Designing a nanobody against Desulfoplanes formicivorans phosphoglycolate phosphatase

The starting design is a 115-residue nanobody (VHH) that meets this phosphoglycolate phosphatase with all three CDRs and part of its framework. Every structure and outcome here is computed, and none has been checked by experiment.

Target sequence: MRGIIFDCDGVLFDSKEVNRRYYNALRCALGLPELSLAELEYAHMQTVSRALERIIPRDRMQEVHEVRKELSYKDYIPYLKPAEGLYALLDTLRSRGVRMAVNTNRLDTMEVILERFDLSMYFFPVITSARVVFPKPHPEGIHAILRAWKLGREEVRYIGDSKVDEITAIRAGVRFWAYGNEKLMAHRHIADFWTLKNELVREMA

Starting nanobody: QVQLQESGGGLVQAGGSLRLSCAASGSILNAESVTWYRQAPGKQREWVATMQILEGTAYASSVEGRFTLSRDNAKNTVYLQMNSLKPEDTAVYYCNLFKDYENYWGQGTQVTVSS

The two are predicted to dock like this:
Amino acid sequence: MRGIIFDCDGVLFDSKEVNRRYYNALRCALGLPELSLAELEYAHMQTVSRALERIIPRDRMQEVHEVRKELSYKDYIPYLKPAEGLYALLDTLRSRGVRMAVNTNRLDTMEVILERFDLSMYFFPVITSARVVFPKPHPEGIHAILRAWKLGREEVRYIGDSKVDEITAIRAGVRFWAYGNEKLMAHRHIADFWTLKNELVREMA
Amino acid sequence: QVQLQESGGGLVQAGGSLRLSCAASGSILNAESVTWYRQAPGKQREWVATMQILEGTAYASSVEGRFTLSRDNAKNTVYLQMNSLKPEDTAVYYCNLFKDYENYWGQGTQVTVSS
């Protein structure tokens, strides 16, 4: 193993507080009460499209697009929470010469996030949906990373938390490691990065 | 299942304008993103612009300031307004919609910019 590719949301960061604040800001702008805990849990577990269908009245969905223009997603970035043990894992991998990259469907906010959390020095390349023609679950992002690293698919692992990531890894022929989601078909299941770091140190020794 | 159809392409003189349309057979109100790509002869398809429901709109540096994304949700249509067109903008333009883990593609519309 000579390289690890990371998804961002649900892997590098827990975005639950960002989602809570942002979805409630949308609802507040529509004059709706804040979401219940059950609604928040549903919204966290689903795609944005399914979450919005649940939390915004169907006849008011157009208003979301107008209200969103007055909201700045960048104001919510500080509420992202780095994954437990992330920095310790990344420092260990860097010290062992393991290459690290990001493959995300985010756009230009990805660089802002990495910079804000002192993560920019760990990752090259950072593949956003702006850097590919076909975003995940298409394997183009993984192929671009393999070319940049001059590595084969067998030398690399892909860490993701969702079905999109599982499919992306399968299509690229890269071994998939599932983070925090036991329902995915994966070569390895990761509960947290403290545990993964300790396992990898032993395996690379 | 969503079907996409691009239209509005054609031949235009350098410095001119065109508006491309991407019409969807289903609702686009809550799609996670809508993206325009283009492919010039002999080149790989390249990203042009994306409208994301949460993170907003972004443009490739080659088109920023000249191209504008917009949407008409009642018609389930996304528009790409292309101003100050250059010969290097000549390409087939493709619309992509990402919704609920699925990518939907149109068949493309040709834009030709003559000097």
């Amino acid at each position: 193993m000579r390289g690890i590719i990371f998804d961002c949301d649900g892997v590098l960061f827990d975005s639950k507080e960002v989602n809570r604040r942002y979805y409630n800001a949308l609802r507040c702008a529509l004059g709706l009460p804040e979401l219940s805990l059950a609604e928040l849990e549903y919204a966290h577990m689903q795609t944005v499209s399914r979450a919005l269908e649940r939390i915004i009245p169907r006849d008011r969905m157009q208003e979301v697009h107008e209200v969103r223009k007055e909201l700045s997603y960048k104001d919510y970035i500080p509420y992202l929470k780095p994954a437990e043990g992330l920095y310790a894992l990344l420092d260990t991998l860097r010290s062992r010469g393991v290459r690290m990259a990001v493959n995300t469907n985010r756009l230009d906010t990805m660089e802002v996030i990495l910079e804000r959390f002192d993560l920019s020095m760990y990752f090259f390349p950072v593949i956003t949906s702006a850097r590919v023609v076909f975003p995940k679950p298409h394997p183009e992002g993984i192929h671009a990373i393999l070319r940049a690293w001059k590595l084969g698919r067998e030398e690399v692992r892909y860490i993701g938390d969702s079905k999109v990531d599982e499919i992306t890894a399968i299509r690229a022929g890269v071994r998939f490691w599932a983070y925090g989601n036991e329902k995915l078909m994966a070569h390895r299941h990761i509960a947290d990065f403290w545990t993964l770091k300790n396992e990898l140190v032993r395996e690379m020794a | 299942q969503v079907q996409l159809q691009e239209s509005g392409g054609g031949l235009v003189q350098a410095g001119g304008s065109l508006r491309l349309s991407c019409a969807a057979s289903g609702s686009i109100l809550n799609a996670e993103s809508v993206t325009w790509y283009r492919q010039a002869p002999g080149k790989q398809r390249e990203w042009v612009a994306t409208m994301q429901i949460l993170e907003g709109t972004a443009y490739a540096s080659s088109v920023e300031g000249r191209f504008t994304l917009s949407r008409d949700n009642a018609k389930n249509t996304v528009y790409l307004q292309m101003n100050s067109l250059k010969p290097e903008d000549t390409a087939v333009y493709y619309c992509n919609l990402f919704k609920d883990y699925e990518n939907y593609w149109g068949q493309g519309t040709q834009v030709t910019v003559s000097s």

Numbering runs sequentially along each chain and follows no antibody scheme. CDR1 lies against the target's helical residues V48 to H65. CDR2 reaches from the target's Y22 and Y73 to its stretch from N105 to T109, while CDR3 touches target T47, R50, P137 and V164. The nanobody's framework residues Y37, R45, W47 and W105 rest on target A130, V133 and F134. All edits are to the nanobody, and each step is compared with the best design so far.

Step 1. L29F, E55F and F98L change one residue in each CDR. L29 packs against target M61 and Q62, and F98 against target P137. E55 forms a salt bridge with target R106 and a hydrogen bond with target T109. The combination is predicted to be strongly deleterious, and no reliable binding pose emerges. Phenylalanine cannot replace the polar bonds of E55, though any of the three edits could be responsible.

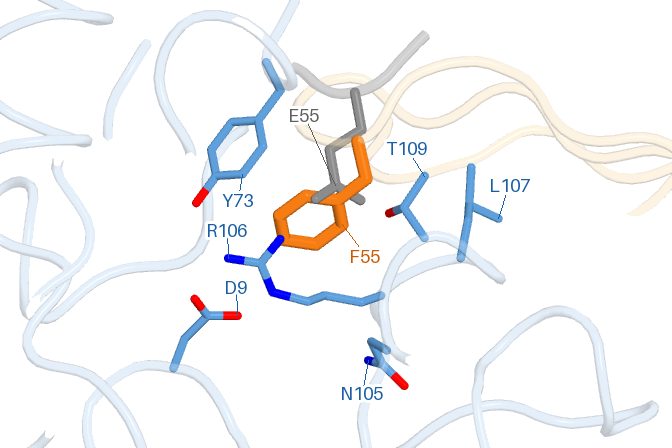
E55F near target Y73, R106 and T109, with the old side chain gray, the new one orange and target residues blue. Here and below, any dashes link polar atoms that lie close in one sampled model; only those that persist from model to model count as bonds in the text.

Step 2. L29V shortens the leucine on target M61 and Q62, and F98W enlarges the ring on target P137. Q52E puts a charge on a CDR2 glutamine that hydrogen-bonds to the backbone of target N105 and packs on target L107. Together they are expected to reduce affinity sharply, leaving no dependable pose. Glutamate lacks glutamine's hydrogen-bond donor, which may be part of the cost.

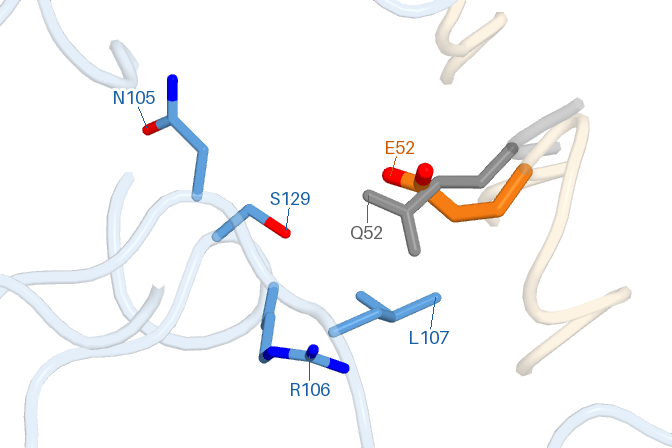
Q52E with target N105, R106, L107 and S129.

Step 3. E55V alone replaces the glutamate that pairs with target R106, bonds to target T109 and lies against target Y73. This is predicted to be very harmful, and the nanobody has no clear placement. Valine is short and uncharged, so the likely reason is that this site needs the reach and bonding of the carboxylate.

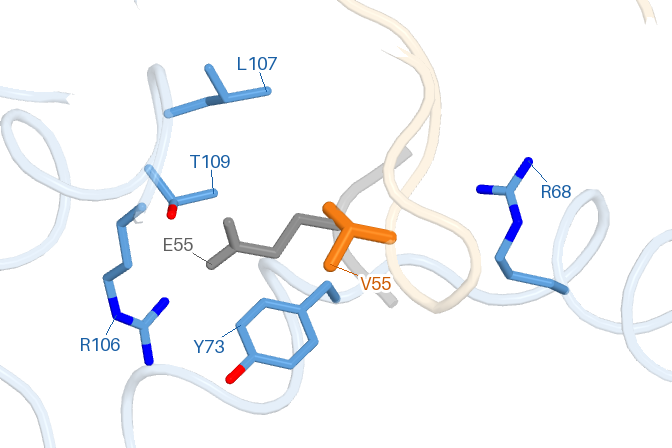
E55V overlaid on the starting design's pose, with target Y73, R106 and T109.

Step 4. L29Q, I53E and Y101S make three packing residues more polar. L29 touches target M61 and Q62, I53 sits among target V48, L52 and H65, and Y101 covers target T47 and V164. A large drop in affinity is expected, with no trustworthy pose. Placing a charge against the target's valine and leucine is a plausible cause, as is losing the tyrosine ring.

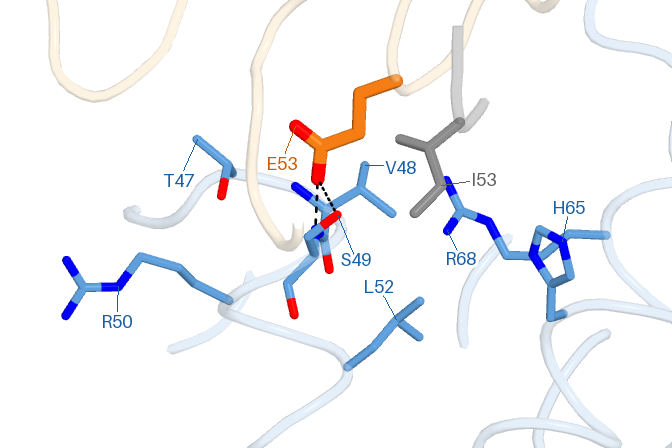
I53E with target V48, L52, H65 and R68.

Step 5. L54R changes a CDR2 leucine that packs on target Y22 and V48 and hydrogen-bonds to that tyrosine through its backbone. The edit is predicted to be highly deleterious, and the complex has no credible arrangement. A long, charged side chain probably suits this hydrophobic spot poorly, especially with target R68 nearby.

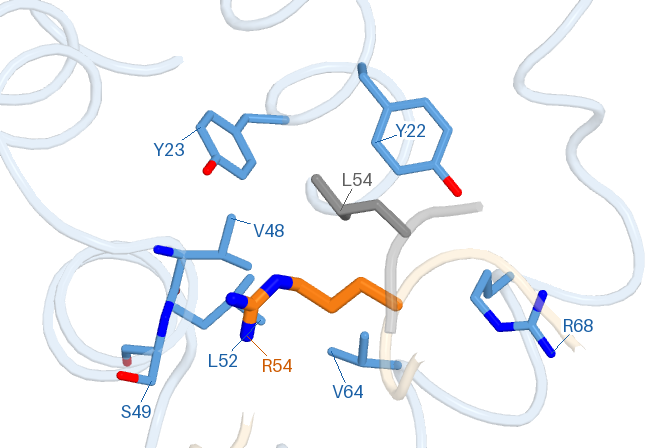
L54R overlaid on the starting design's pose, with target Y22, V48 and R68.

Step 6. D100W swaps out the CDR3 aspartate that forms a salt bridge with target R50 and a hydrogen bond with target T47. It is expected to reduce affinity greatly, and no convincing pose remains. Tryptophan removes the negative charge and adds considerable bulk, either of which could matter.

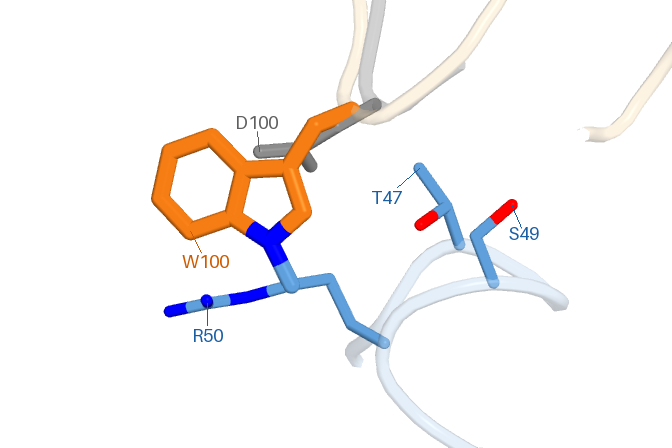
D100W with target T47, S49 and R50.

Step 7. L54Y puts a ring where leucine meets target Y22 and V48, while F98V removes the ring on target P137. The pair is predicted to be very harmful and yields no reliable pose. Tyrosine may be too large for its site, but its effect cannot be separated from the smaller side chain at 98.

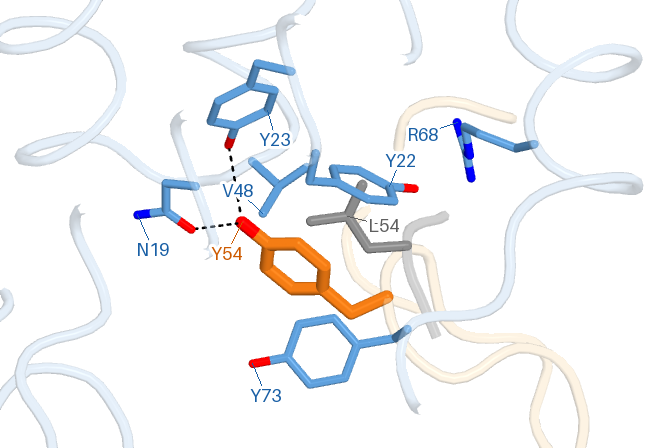
L54Y with target Y22, Y23, V48 and Y73.

Step 8. L54I changes the branching of the residue on target Y22 and V48, and G56Y replaces a CDR2 glycine that only grazes target R68. Affinity is expected to fall steeply, with no settled pose. Glycine allows backbone shapes that other residues resist, so tyrosine might distort the loop, although this step does not isolate either edit.

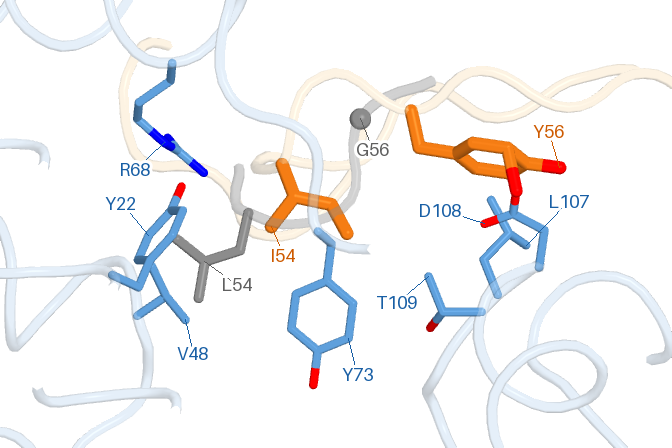
L54I and G56Y with target Y22, V48, R68 and L107.

Step 9. L29V trims the side chain on target M61 and Q62, and I53R adds a positive charge where isoleucine packs on target V48, L52 and H65. The result is predicted to be strongly deleterious, again without a dependable pose. As in step 4, a charge beside hydrophobic residues is suspect, but both steps also alter L29.

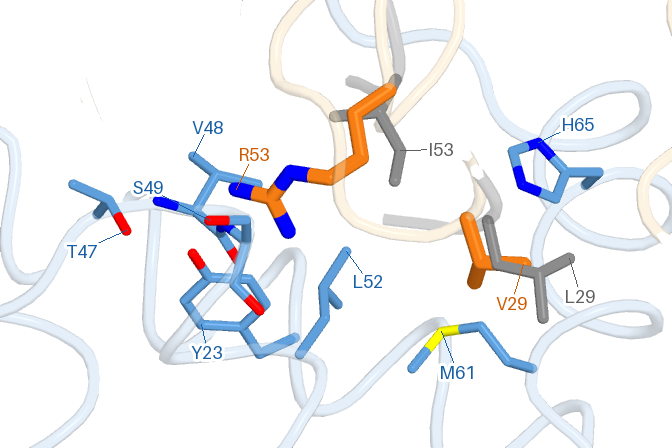
I53R and L29V overlaid on the starting design's pose, with target V48, L52, M61 and H65.

Step 10. A31V, E32D and K99Y come together. In CDR1, A31 has no steady contact, while E32 hydrogen-bonds to target T47, V48 and S49. In CDR3, K99 just brushes target S49. The set is expected to enhance affinity greatly, and all three edits are carried forward. Y99 packs on target S49 and E53 and hydrogen-bonds to that glutamate. D32 keeps bonds to target S49, which V31 touches only lightly. The new tyrosine contacts are an appealing explanation, though the credit belongs to the group.

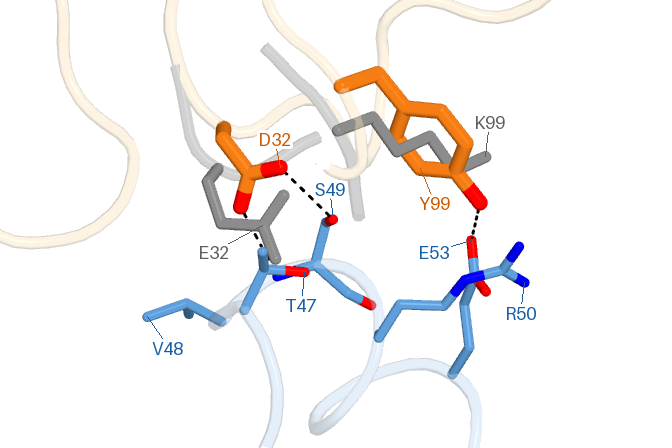
E32D and K99Y with target T47, S49, R50 and E53.

Step 11. N30M replaces an asparagine that bonds to the backbone of target S49 and packs on target M61. I53Q alters the contact with target V48 and L52, and E55T removes the charge paired with target R106. The trio is predicted to be very harmful, giving no clear pose. Given step 3, losing the glutamate may be enough to explain it.

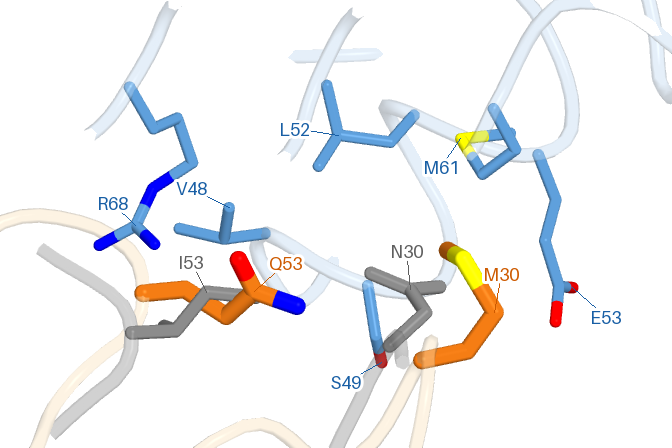
I53Q and N30M with target V48, S49, L52 and M61.

Step 12. L29T shrinks the residue on target M61, Q62 and H65. D32W and Y99W put tryptophans in place of two residues touching target S49, one of which, Y99, also bonds to target E53. A major loss of affinity is expected, and no credible pose is found. Two large rings may crowd the target's serine while giving up the existing hydrogen bonds.

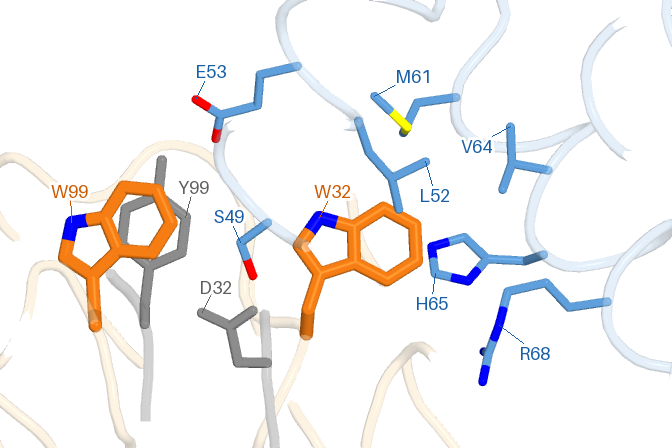
D32W and Y99W with target S49, L52 and E53.

Step 13. D32T changes the aspartate bonded to the side chain and backbone of target S49. F98G removes a ring that now only skims target K136. This pair is predicted to be harmful. T32 still bonds to target S49 but loses the bond to its backbone, and G98 has no steady contact. The nanobody's N30 also loses its contacts with target S49 and M61, so a looser CDR1 may outweigh the bonds gained in CDR3.

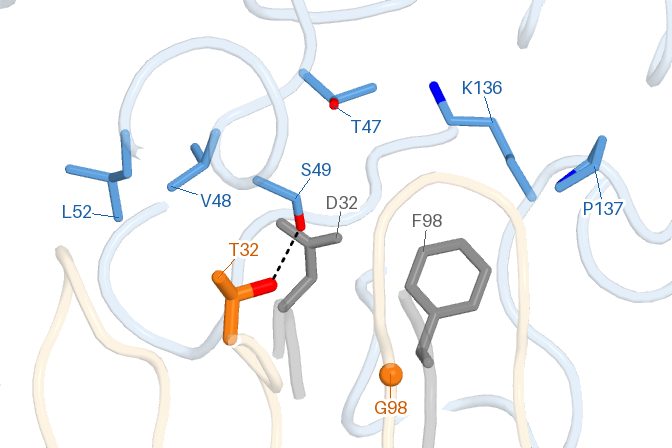
D32T and F98G with target V48, S49, K136 and P137.

Step 14. L29F enlarges the leucine on target M61, Q62 and H65, and Y101Q replaces the ring on target T47 and V164. The two are expected to reduce affinity. F29 packs only on target Q62, though its backbone bonds to target R68, and Q101 keeps only target V164. Thinner packing at both sites is the likely cost.

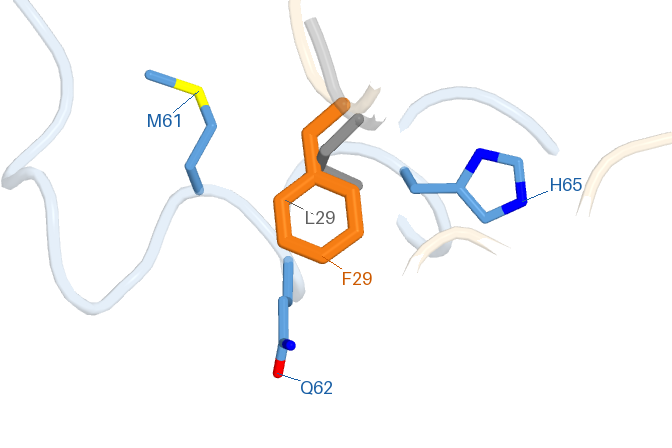
L29F with target M61, Q62 and H65.

Step 15. D100L puts a hydrophobic residue in place of the aspartate paired with target R50. It is predicted to be highly deleterious, with no trustworthy pose. Leucine is much closer to aspartate in size than the tryptophan of step 6, which points to the lost charge as the shared problem.

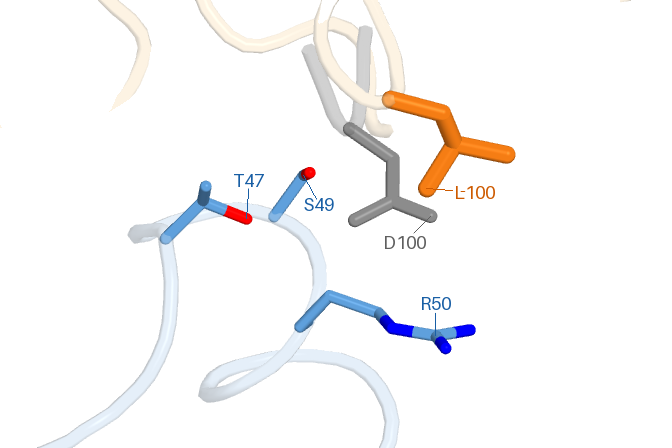
D100L with target T47, S49 and R50.

Step 16. L54I, this time alone, changes the leucine now packed on target Y22, V48 and Y73. The edit is predicted to be beneficial and is kept. I54 touches the same three residues, so the contacts do not readily explain the gain. Elsewhere, the nanobody's Y99 gains a bond to target R50, and its E55 no longer sits close to the like-charged target D108. This casts suspicion on G56Y in step 8, although the surrounding design has since changed.

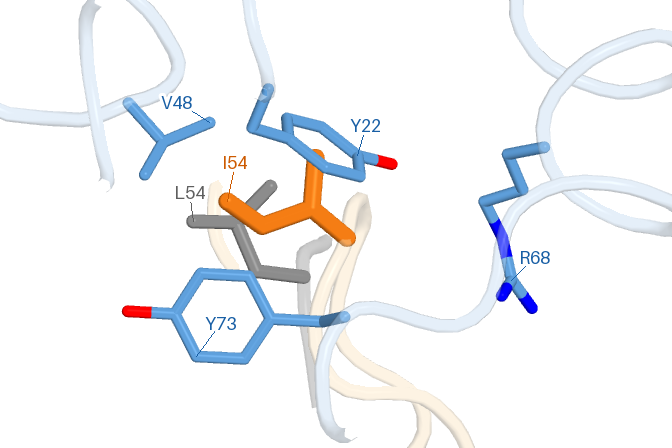
L54I with target Y22, V48, R68 and Y73.

Step 17. N30Y enlarges the asparagine touching target S49 and M61, and F98M replaces the ring now resting on target P135. The pair is predicted to be helpful, and both edits are kept. Y30 packs on target L52, E53, R58 and M61 and hydrogen-bonds to the backbone of target I56 and R58. The nanobody's S27 and L29 also reach that arginine, while M98 stays on target P135. The wider CDR1 contact probably contributes, though neither edit is tested alone.

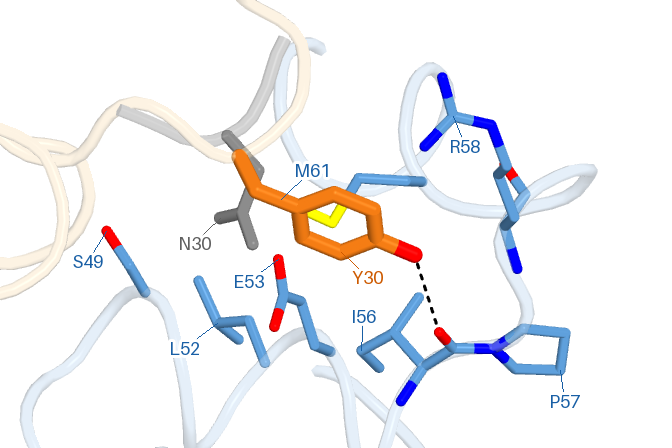
N30Y with target L52, E53, I56, R58 and M61.

Step 18. L29T shortens the leucine on target R58 and M61. Y30Q replaces the ring lying among target L52, E53, R58 and M61, and I53W enlarges the residue on target L52, H65 and R68. The combination is expected to reduce affinity sharply. T29 keeps only a backbone bond to target H65, and Q30 no longer reaches target I56 or R58. W53 touches more of the target, including V48 and V64, but this apparently does not offset the CDR1 losses.

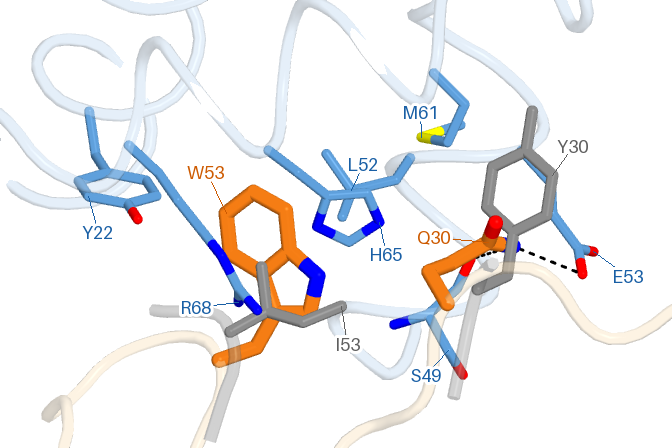
Y30Q and I53W with target L52, E53, M61, H65 and R68.

The best design overall comes from step 17 and carries N30Y, A31V, E32D, L54I, F98M and K99Y. Its interface is modelled with confidence, and its predicted affinity is far better than that of the starting design.

Final nanobody: QVQLQESGGGLVQAGGSLRLSCAASGSILYVDSVTWYRQAPGKQREWVATMQIIEGTAYASSVEGRFTLSRDNAKNTVYLQMNSLKPEDTAVYYCNLMYDYENYWGQGTQVTVSS

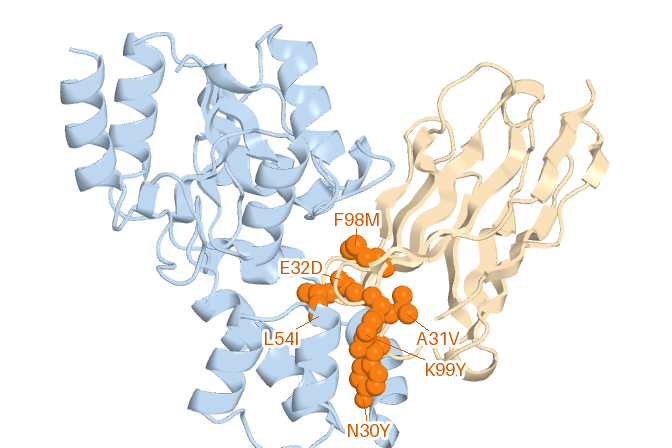
The whole final complex, with the target pale blue, the nanobody pale orange and the side chains that differ from the start as orange spheres.

For this target, the predictions favor two acidic anchors on the nanobody: E55 against target R106, and D100 against target R50. Uncharged replacements at either position are predicted to be very harmful. Position 54 does best with a compact, branched hydrophobic residue against target Y22, V48 and Y73, with isoleucine ahead of leucine and arginine far behind.

On evidence from combined edits, the predictions also favor tyrosines at nanobody positions 30 and 99, where they both pack and hydrogen-bond along the target's S49 to M61 stretch. The same kind of evidence supports keeping L29, I53 and Y101 for packing, a small polar aspartate at 32 and glycine at 56, while methionine is accommodated at 98. The framework contacts with target A130, V133 and F134 persist, but those nanobody residues are never varied. The changes to avoid are removing either acid, putting charge at 53 or 54, and probably crowding positions 32 or 56 with large rings.